The starting design is a 70-residue helical minibinder that lies across two loops of a class I SAM-dependent methyltransferase from Chitinophaga and also reaches the enzyme's N-terminus. All structures and outcomes described here are computed predictions, and none has been tested by experiment.

Target sequence: MKLKDAISLLLPAGIEQTTPQQWADLGSGEYLFTHALATLLAPRSRIYAVDKIAMPPEKGEVDILPVKADFVADELPLEALDGILMANSLHYVADKPAFLKKTAAFFRKQPLYIVVEYDTEVPVPVWVPYPVSYAKLEALAAKMGYNRVQRLGSYESLYGGTMYAAVIQG

Starting binder sequence: QKPPFDPADMDDLPPDEQRKAFKEMLEFILEEGKEMGISSEEIERQLRSWFGEPLKDPENEKIFEKVFEQ

This is the structural model for those sequences.
């Protein structure tokens, strides 16, 4: 997936771009979606890029600040967030309701998650142990009492199948 | 341990590199899944379900069969 495709997936979220924001990217990897998110944020915004393997920080109009942690297992030093991005990372979370409840404490106001995931019911050990199809994400959001559930788009991959991006917001 | 590639990133590789990455992905998942106590038959079934479209390519099917050869 190219950066332009990642930007296209996130763009329909309508992220506010006039005031600086704080976001976390949980499972940021090598920054593909971190960079895509950065293009959509106001200048002086910050992204806390959480991963077991930390990449170098990147300073610019939007700062990317690494946090070396296991976002599933560790207590995260995060607060006052405007949003959380989870690109190909929510499928590592077995108890998704408990995870959303725990991470809800990080937000300045209401919880807001952007999710990019495989639209599948098929688990694959190690790689996609706890898949979350769009239908399951809708059910999760309903269980949490979230009032916004919005599919943003899809990306077709030969080896990855159909991927979707979505927003859920409490 | 994480897989060597994200499958969506494989699409950007040249065809020969895609096949190499596909083989490495299958081998990794098979090895790690067996260490978790999952049978090779169940792992094969899950991966055939996941990679249905790529396996329409005879070269990918040959790679898959060789990885799961008894």
């Amino acid at each position: 997936m190219k950066l332009k495709d990642a930007i296209s997936l996130l763009l329909p979220a309508g992220i506010e771009q006039t005031t600086p924001q704080q976001w976390a990217d949980l499972g940021s990897g090598e920054y593909l979606f971190t960079h895509a998110l950065a293009t959509l944020l106001a200048p002086r915004s910050r992204i806390y890029a959480v991963d077991k393997i930390a990449m170098p920080p990147e300073k610019g109009e939007v700062d990317i600040l690494p946090v070396k942690a296991d976002f599933v297992a560790d207590e995260l030093p995060l607060e006052a967030l405007d949003g959380i991005l989870m690109a190909n990372s929510l499928h590592y979370v077995a108890d998704k309701p408990a995870f959303l409840k725990k991470t809800a404490a990080f937000f300045r106001k209401q919880p807001l998650y952007i999710v990019v995931e495989y639209d599948t019911e098929v688990p694959v050990p190690v790689w996609v142990p706890y898949p979350v199809s769009y239908a399951k994400l809708e059910a999760l959001a309903a269980k949490m009492g979230y009032n916004r559930v919005q599919r943003l788009g899809s990306y077709e991959s030969l080896y990855g199948g159909t991927m979707y991006a979505a927003v859920i917001q409490g | 341990q994480k897989p060597p590639f994200d499958p969506a990133d494989m699409d950007d590789l040249p065809p020969d590199e895609q096949r190499k990455a596909f083989k490495e992905m299958l081998e990794f998942i098979l090895e790690e899944g067996k260490e978790m106590g999952i049978s090779s038959e169940e792992i094969e079934r899950q991966l055939r379900s996941w990679f249905g479209e790529p396996l329409k390519d005879p070269e990918n099917e040959k790679i898959f069969e060789k990885v799961f050869e008894q």

One target loop presents Val122, Val124, Pro125, Val126 and Trp127 to mostly nonpolar binder side chains, Trp50 among them. The other presents Ser157 and Leu158 to the binder's Asp11, and Tyr159 to a binder cluster that includes Pro7, Met10, Phe22 and Phe51. This design is the first reference, and each variant is made from, and compared with, the reference of the moment.

The first variant combines K2R and D11E. Binder Lys2 only grazes target Asp51 and Tyr92, while Asp11 hydrogen-bonds to target Ser157 and the backbone of Leu158 and Tyr159. The variant ranks about level with the reference and is set aside. Arg2 forms a salt bridge with target Asp51, and Glu11 bonds to target Tyr155 in place of the earlier partners. A gain and a loss may cancel here.

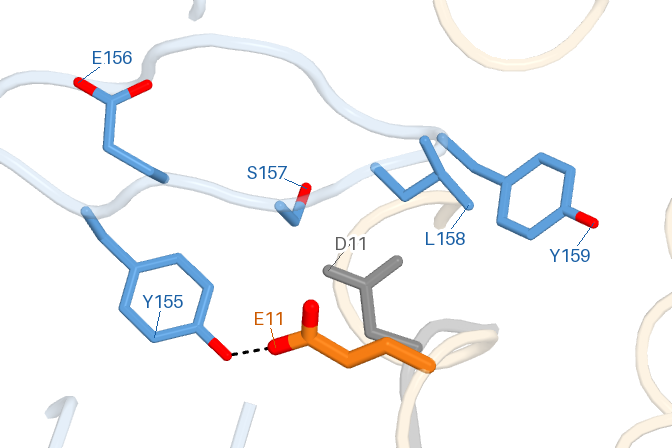
D11E beside target residues Tyr155 to Tyr159, with the old side chain in gray, the new one in orange and the target in blue. In every panel, a dashed line is a polar contact in that particular model; a bond that most other predictions lack is treated as absent in the text.

Next come A8G, D9S, F22H and F51Q. Binder Ala8 shares a backbone hydrogen bond with target Met1, which Asp9 brushes. Both phenylalanines rest on target Tyr159, and Phe51 also meets Trp127. This combination ranks lower. Gly8 keeps the backbone bond and His22 stays against Tyr159, but Gln51 trades its packing for a hydrogen bond to that tyrosine's backbone. Poorer nonpolar cover for the target's rings is a plausible cause, though no mutation is isolated.

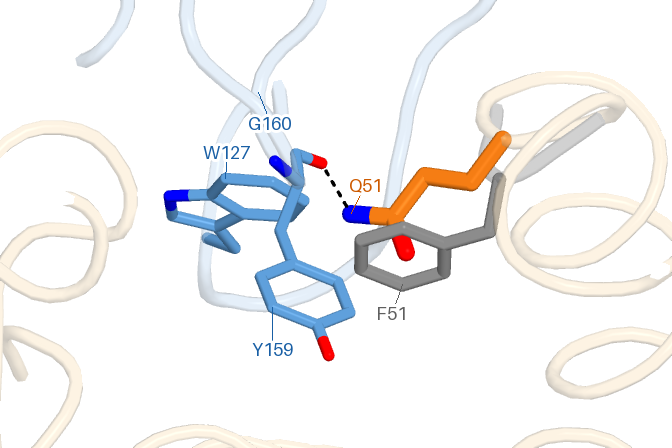
F51Q with target Trp127, Tyr159 and Gly160.

Another variant brings together K2R, F28W, G33S and W50F. Binder Lys2 and Gly33 make only glancing contacts, and Phe28 lies on target Val126. Trp50 sits among target Tyr118, Thr120, Val124, Trp127 and Val128, and bonds to the Tyr159 backbone. The result ranks higher and becomes the reference, with all four mutations carried forward. Phe50 gives up the hydrogen bond and Val128 but adds target Val122. Trp28 extends to target Trp127, Arg2 pairs with target Asp51, and Ser33 remains marginal. Better packing around the hydrophobic loop may contribute, but the credit cannot be divided.

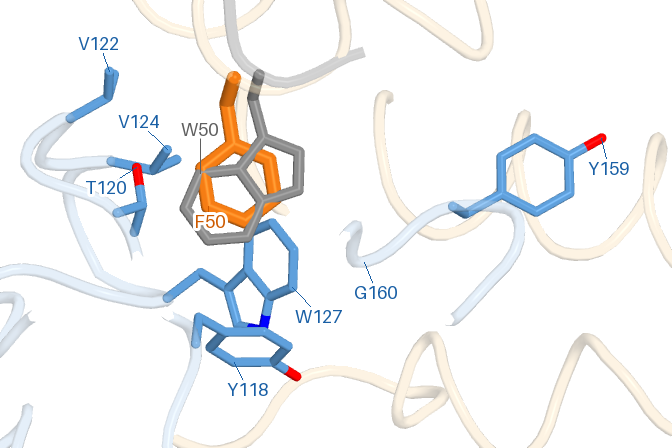
W50F among target Tyr118, Thr120, Val122, Val124, Trp127 and Tyr159.

K34L alters a residue in the binder's second helix that has no persistent contact with the target. The ranking hardly moves, and Lys34 stays. Leucine finds no partner either, which probably explains the indifference.

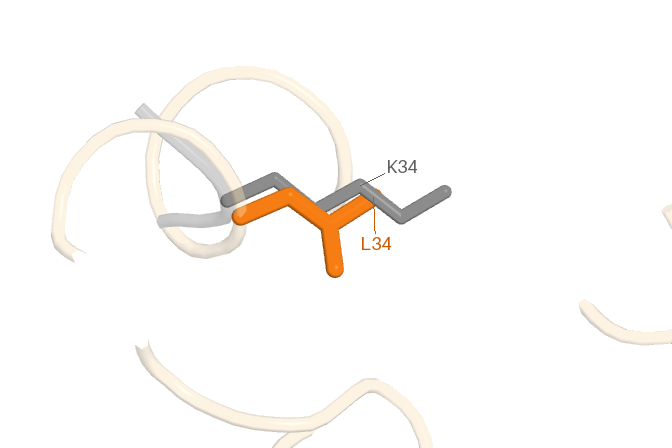
K34L, with no target residue near enough to be drawn.

Q1E and D6P both fall in the binder's N-terminal loop, where Gln1 skims target Lys52, Tyr92 and Val126, and Asp6 hydrogen-bonds to target Asn88. The pair ranks far lower. Glu1 scarcely reaches target Ile53. Pro6 loses the hydrogen bond and leans on target Trp127, while binder Pro7 comes away from Tyr118, Trp127 and Tyr159. Proline restricts the backbone and may displace its neighbour, although Q1E could share the blame.

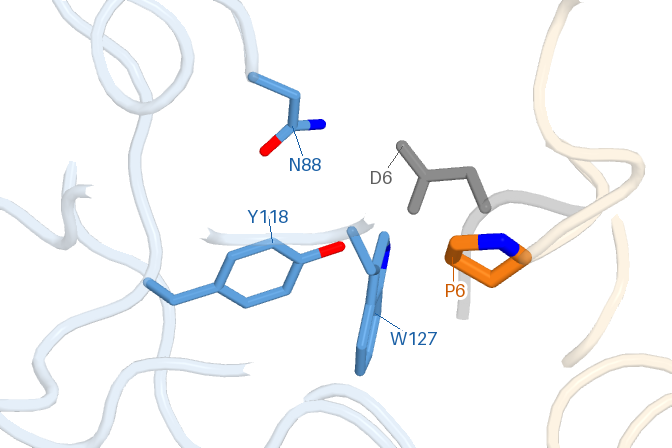
D6P with target Asn88, Tyr118 and Trp127.

E53Q removes a charge from the binder's fourth helix, at a position without steady target contact. The variant ranks much as the reference does and is not kept. Gln53 is equally unengaged, so this charge seems to matter little.

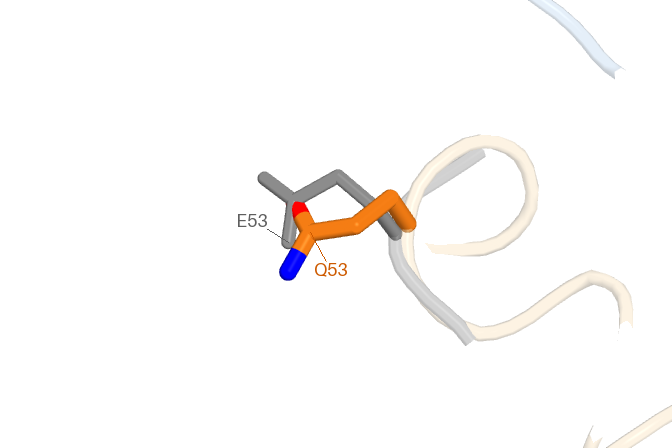
E53Q, with no target residue within drawing range.

D11E is now made alone. In this reference, binder Asp11 hydrogen-bonds to target Tyr155, Ser157 and the Leu158 backbone. The longer acid ranks lower. Glu11 keeps Tyr155 and Leu158 but loses Ser157, and the bonds from binder Asp6 to target Asn88 and from binder Asp12 to target Met1 also disappear. Since the charge is unchanged, the extra methylene probably upsets the spacing of this polar network.

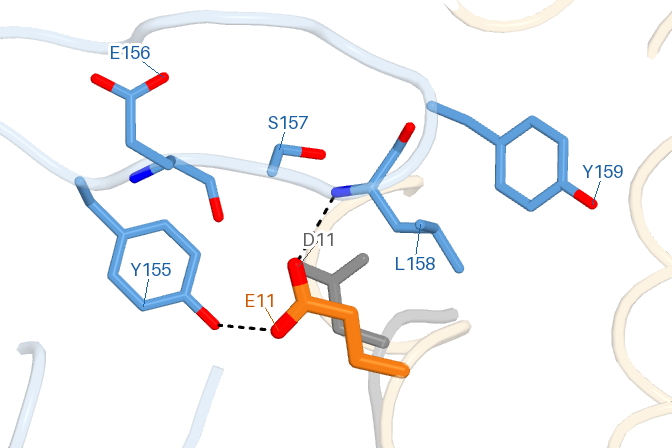
D11E alongside target Tyr155, Ser157, Leu158 and Tyr159.

S33L enlarges a binder residue that just reaches target Pro125 and Val126. It ranks far below the reference. Leu33 does settle against both, but binder Trp28, Ile29 and Gln46 lose their respective contacts with target Trp127, Val124 and Pro125. The leucine seems to act as a wedge, making its own contacts at the expense of those around it.

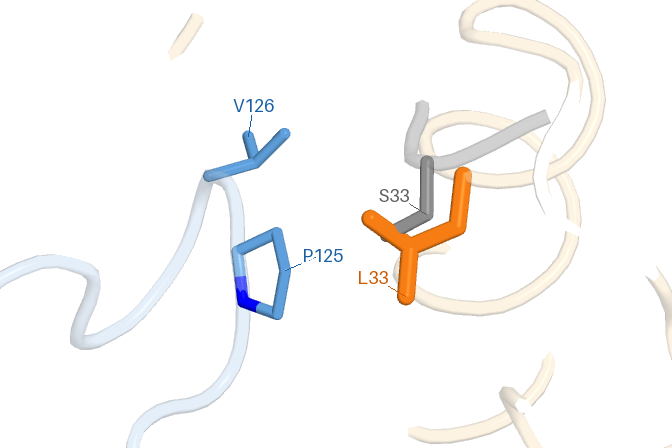
S33L next to target Pro125 and Val126.

W28I replaces the binder indole that lies across target Val126 and Trp127. With isoleucine the design ranks lower, and Trp28 is retained. Ile28 makes no lasting contact with the target, presumably because the shorter, branched side chain cannot span the gap.

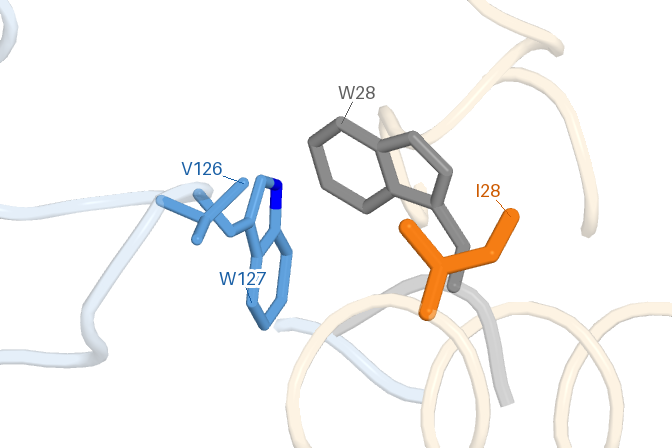
W28I with target Val126 and Trp127.

Q46A trims a side chain in the binder's third helix that rests on target Pro125. This variant ranks higher and takes over as the reference. Ala46 meets target Val124, and binder Ile43 now covers Pro125, although Trp28 leaves target Trp127 and Ile29 leaves Val124. The small residue may let the helix sit more snugly against the loop, and alanine's preference for helices could also help.

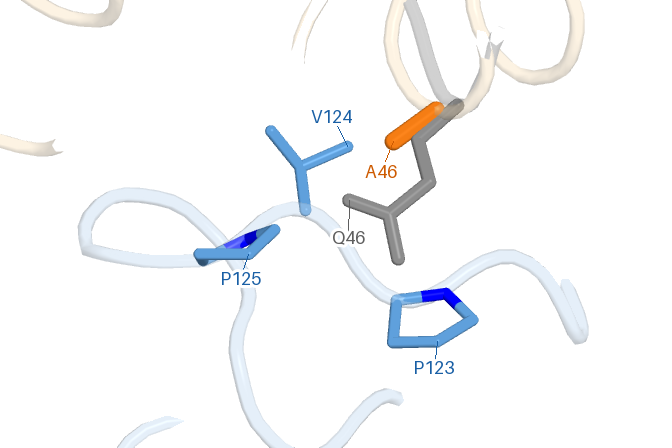
Q46A beside target Pro123, Val124 and Pro125.

R19E, F22V, E32D and S49Q follow as a group. Binder Arg19 grazes target Tyr159 and Phe22 presses against it, while Glu32 lies on target Val126 and Ser49 on target Val122. The ranking falls a long way. Glu19 has no steady contact, the other new residues keep their partners, and the hydrogen bond to Tyr159 passes from binder Asn60 to Gln18. These contacts do not readily explain so large a drop.

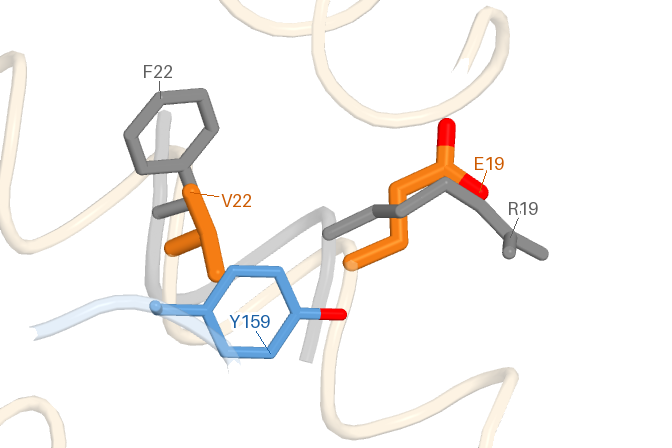
F22V and R19E with target Tyr159.

P3I and F50L change two binder residues that touch target Trp127, with Phe50 also contacting Tyr118, Thr120, Val122 and Val124. Together they rank much lower. Ile3 keeps Trp127, but Leu50 holds only Thr120 and Trp127, and binder Ala46 loses Val124. Leucine probably underfills a site that accepts either tryptophan or phenylalanine, though losing the rigidity of Pro3 may count too.

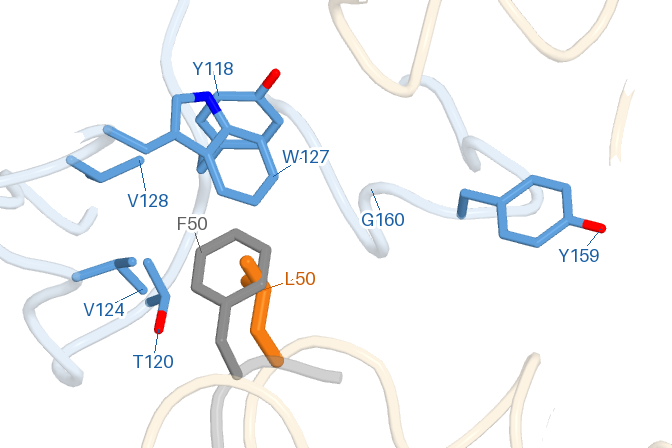
F50L among target Tyr118, Thr120, Val124, Trp127 and Val128.

E32N shortens and neutralizes a binder side chain lying on target Val126. There is no appreciable change in rank, so Glu32 remains. Asn32 touches the same valine, while binder Ala46 slips off target Val124. The contact with Val126 appears not to need a negative charge.

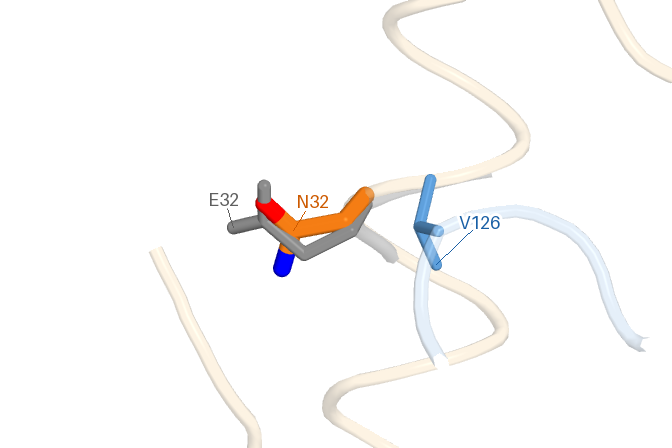
E32N beside target Val126.

D11E is then paired with L47G. Binder Asp11 has its bonds to target Tyr155, Ser157 and Leu158, and Leu47 sits against target Val124. This variant ranks far lower. Glu11 again loses Ser157, Gly47 has no steady partner, and binder Ile43 and Ala46 part from the hydrophobic loop. Glycine removes a packing side chain and tends to loosen helices, so it likely adds to the cost of D11E.

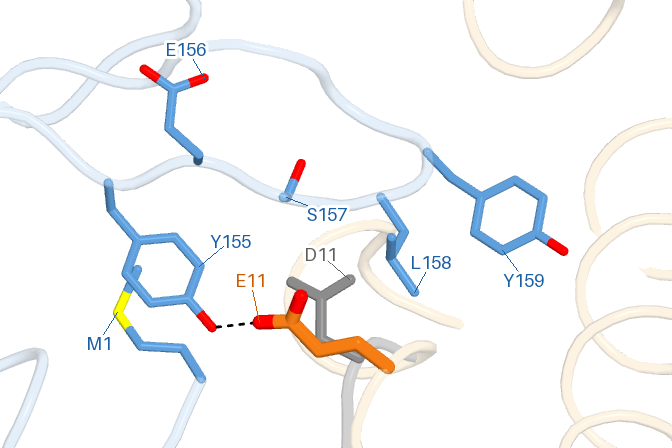
D11E with target Met1 and the stretch from Tyr155 to Tyr159.

A8L and Q18R lengthen two binder side chains. Ala8 touches target Met1 and bonds to its backbone, and Gln18 lightly brushes target Leu158 and Tyr159. The pair ranks higher, and both mutations enter the reference. Leu8 preserves the backbone bond and reaches target Tyr155 and Met163. Arg18 lies against Leu158 and Tyr159, and binder Leu47 gains target Trp127. Both new residues seem to cover more target surface without dislodging their neighbours, and either or both could be responsible.

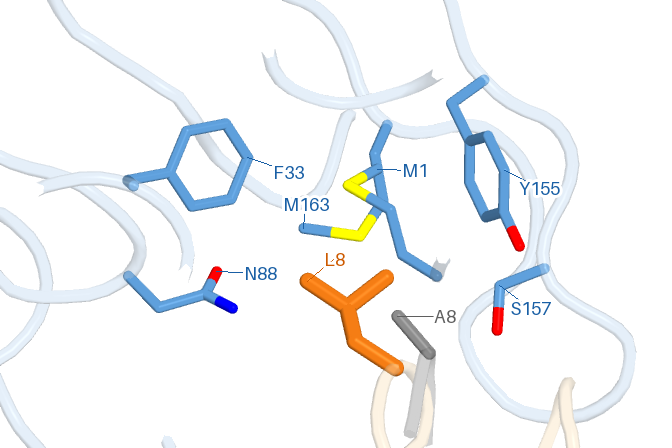
A8L with target Met1, Phe33, Asn88, Tyr155, Ser157 and Met163.

On this background D11E is made alone once more, with binder Asp11 still bonded to target Tyr155, Ser157 and the Leu158 backbone. It ranks lower than the reference. Glu11 touches more of the target and adds a bond to the Met1 backbone, but the Ser157 bond is gone. Binder Pro3 and Pro7 lose packing, and binder Asp9 comes close to the like charge of target Glu30. The longer side chain again appears to shift its surroundings.

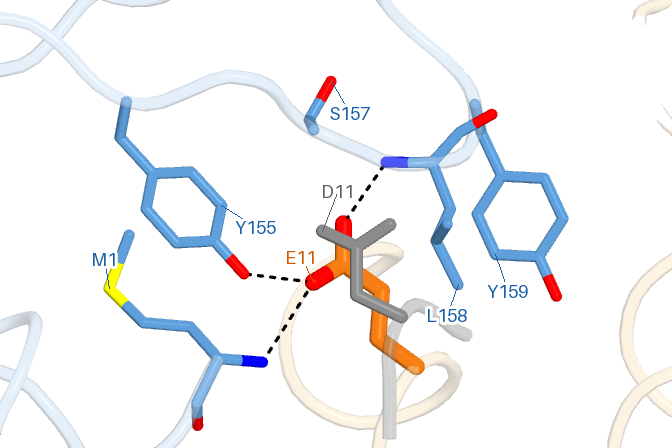
D11E with target Met1, Tyr155, Ser157, Leu158 and Tyr159.

The best design overall carries K2R, A8L, Q18R, F28W, G33S, Q46A and W50F. It ranks far higher than the starting design, and its interface is predicted with confidence.

Final binder sequence: QRPPFDPLDMDDLPPDERRKAFKEMLEWILEESKEMGISSEEIERALRSFFGEPLKDPENEKIFEKVFEQ

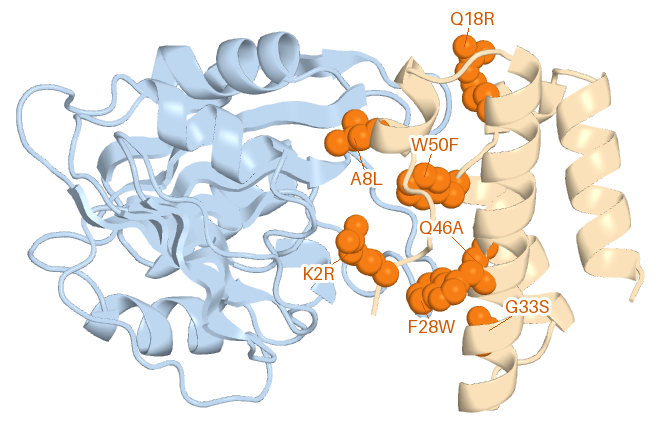
The final complex, with the target in pale blue, the binder in pale orange and the side chains that differ from the start as orange spheres.

For this target, the predictions favor a binder that encloses Trp127 and Tyr159 with largely nonpolar side chains. Binder Pro7 and Phe51 touch both rings. Pro3, Met25, Ile29 and Leu47 gather on the tryptophan, and Met10, Arg18, Phe22 and Pro54 on the tyrosine. The higher-ranking designs have an aromatic ring at binder position 50 and aspartate at 11, where it can bond to target Ser157. Alanine is preferred to glutamine at 46, and leucine at 8 with arginine at 18 is favored as a pair. Tryptophan outranks isoleucine at 28, although it is not among the steady contacts of the final design. Binder positions 32, 34 and 53 tolerate the single mutations tried.

The predictions disfavor glutamate at binder position 11 and a bulky leucine at 33. On the less certain evidence of combined mutations, they also disfavor proline at 6, glycine at 47, leucine at 50 and replacing the phenylalanines at 22 and 51. Added bulk seems most useful where it reaches open target surface and leaves the neighbouring contacts in place.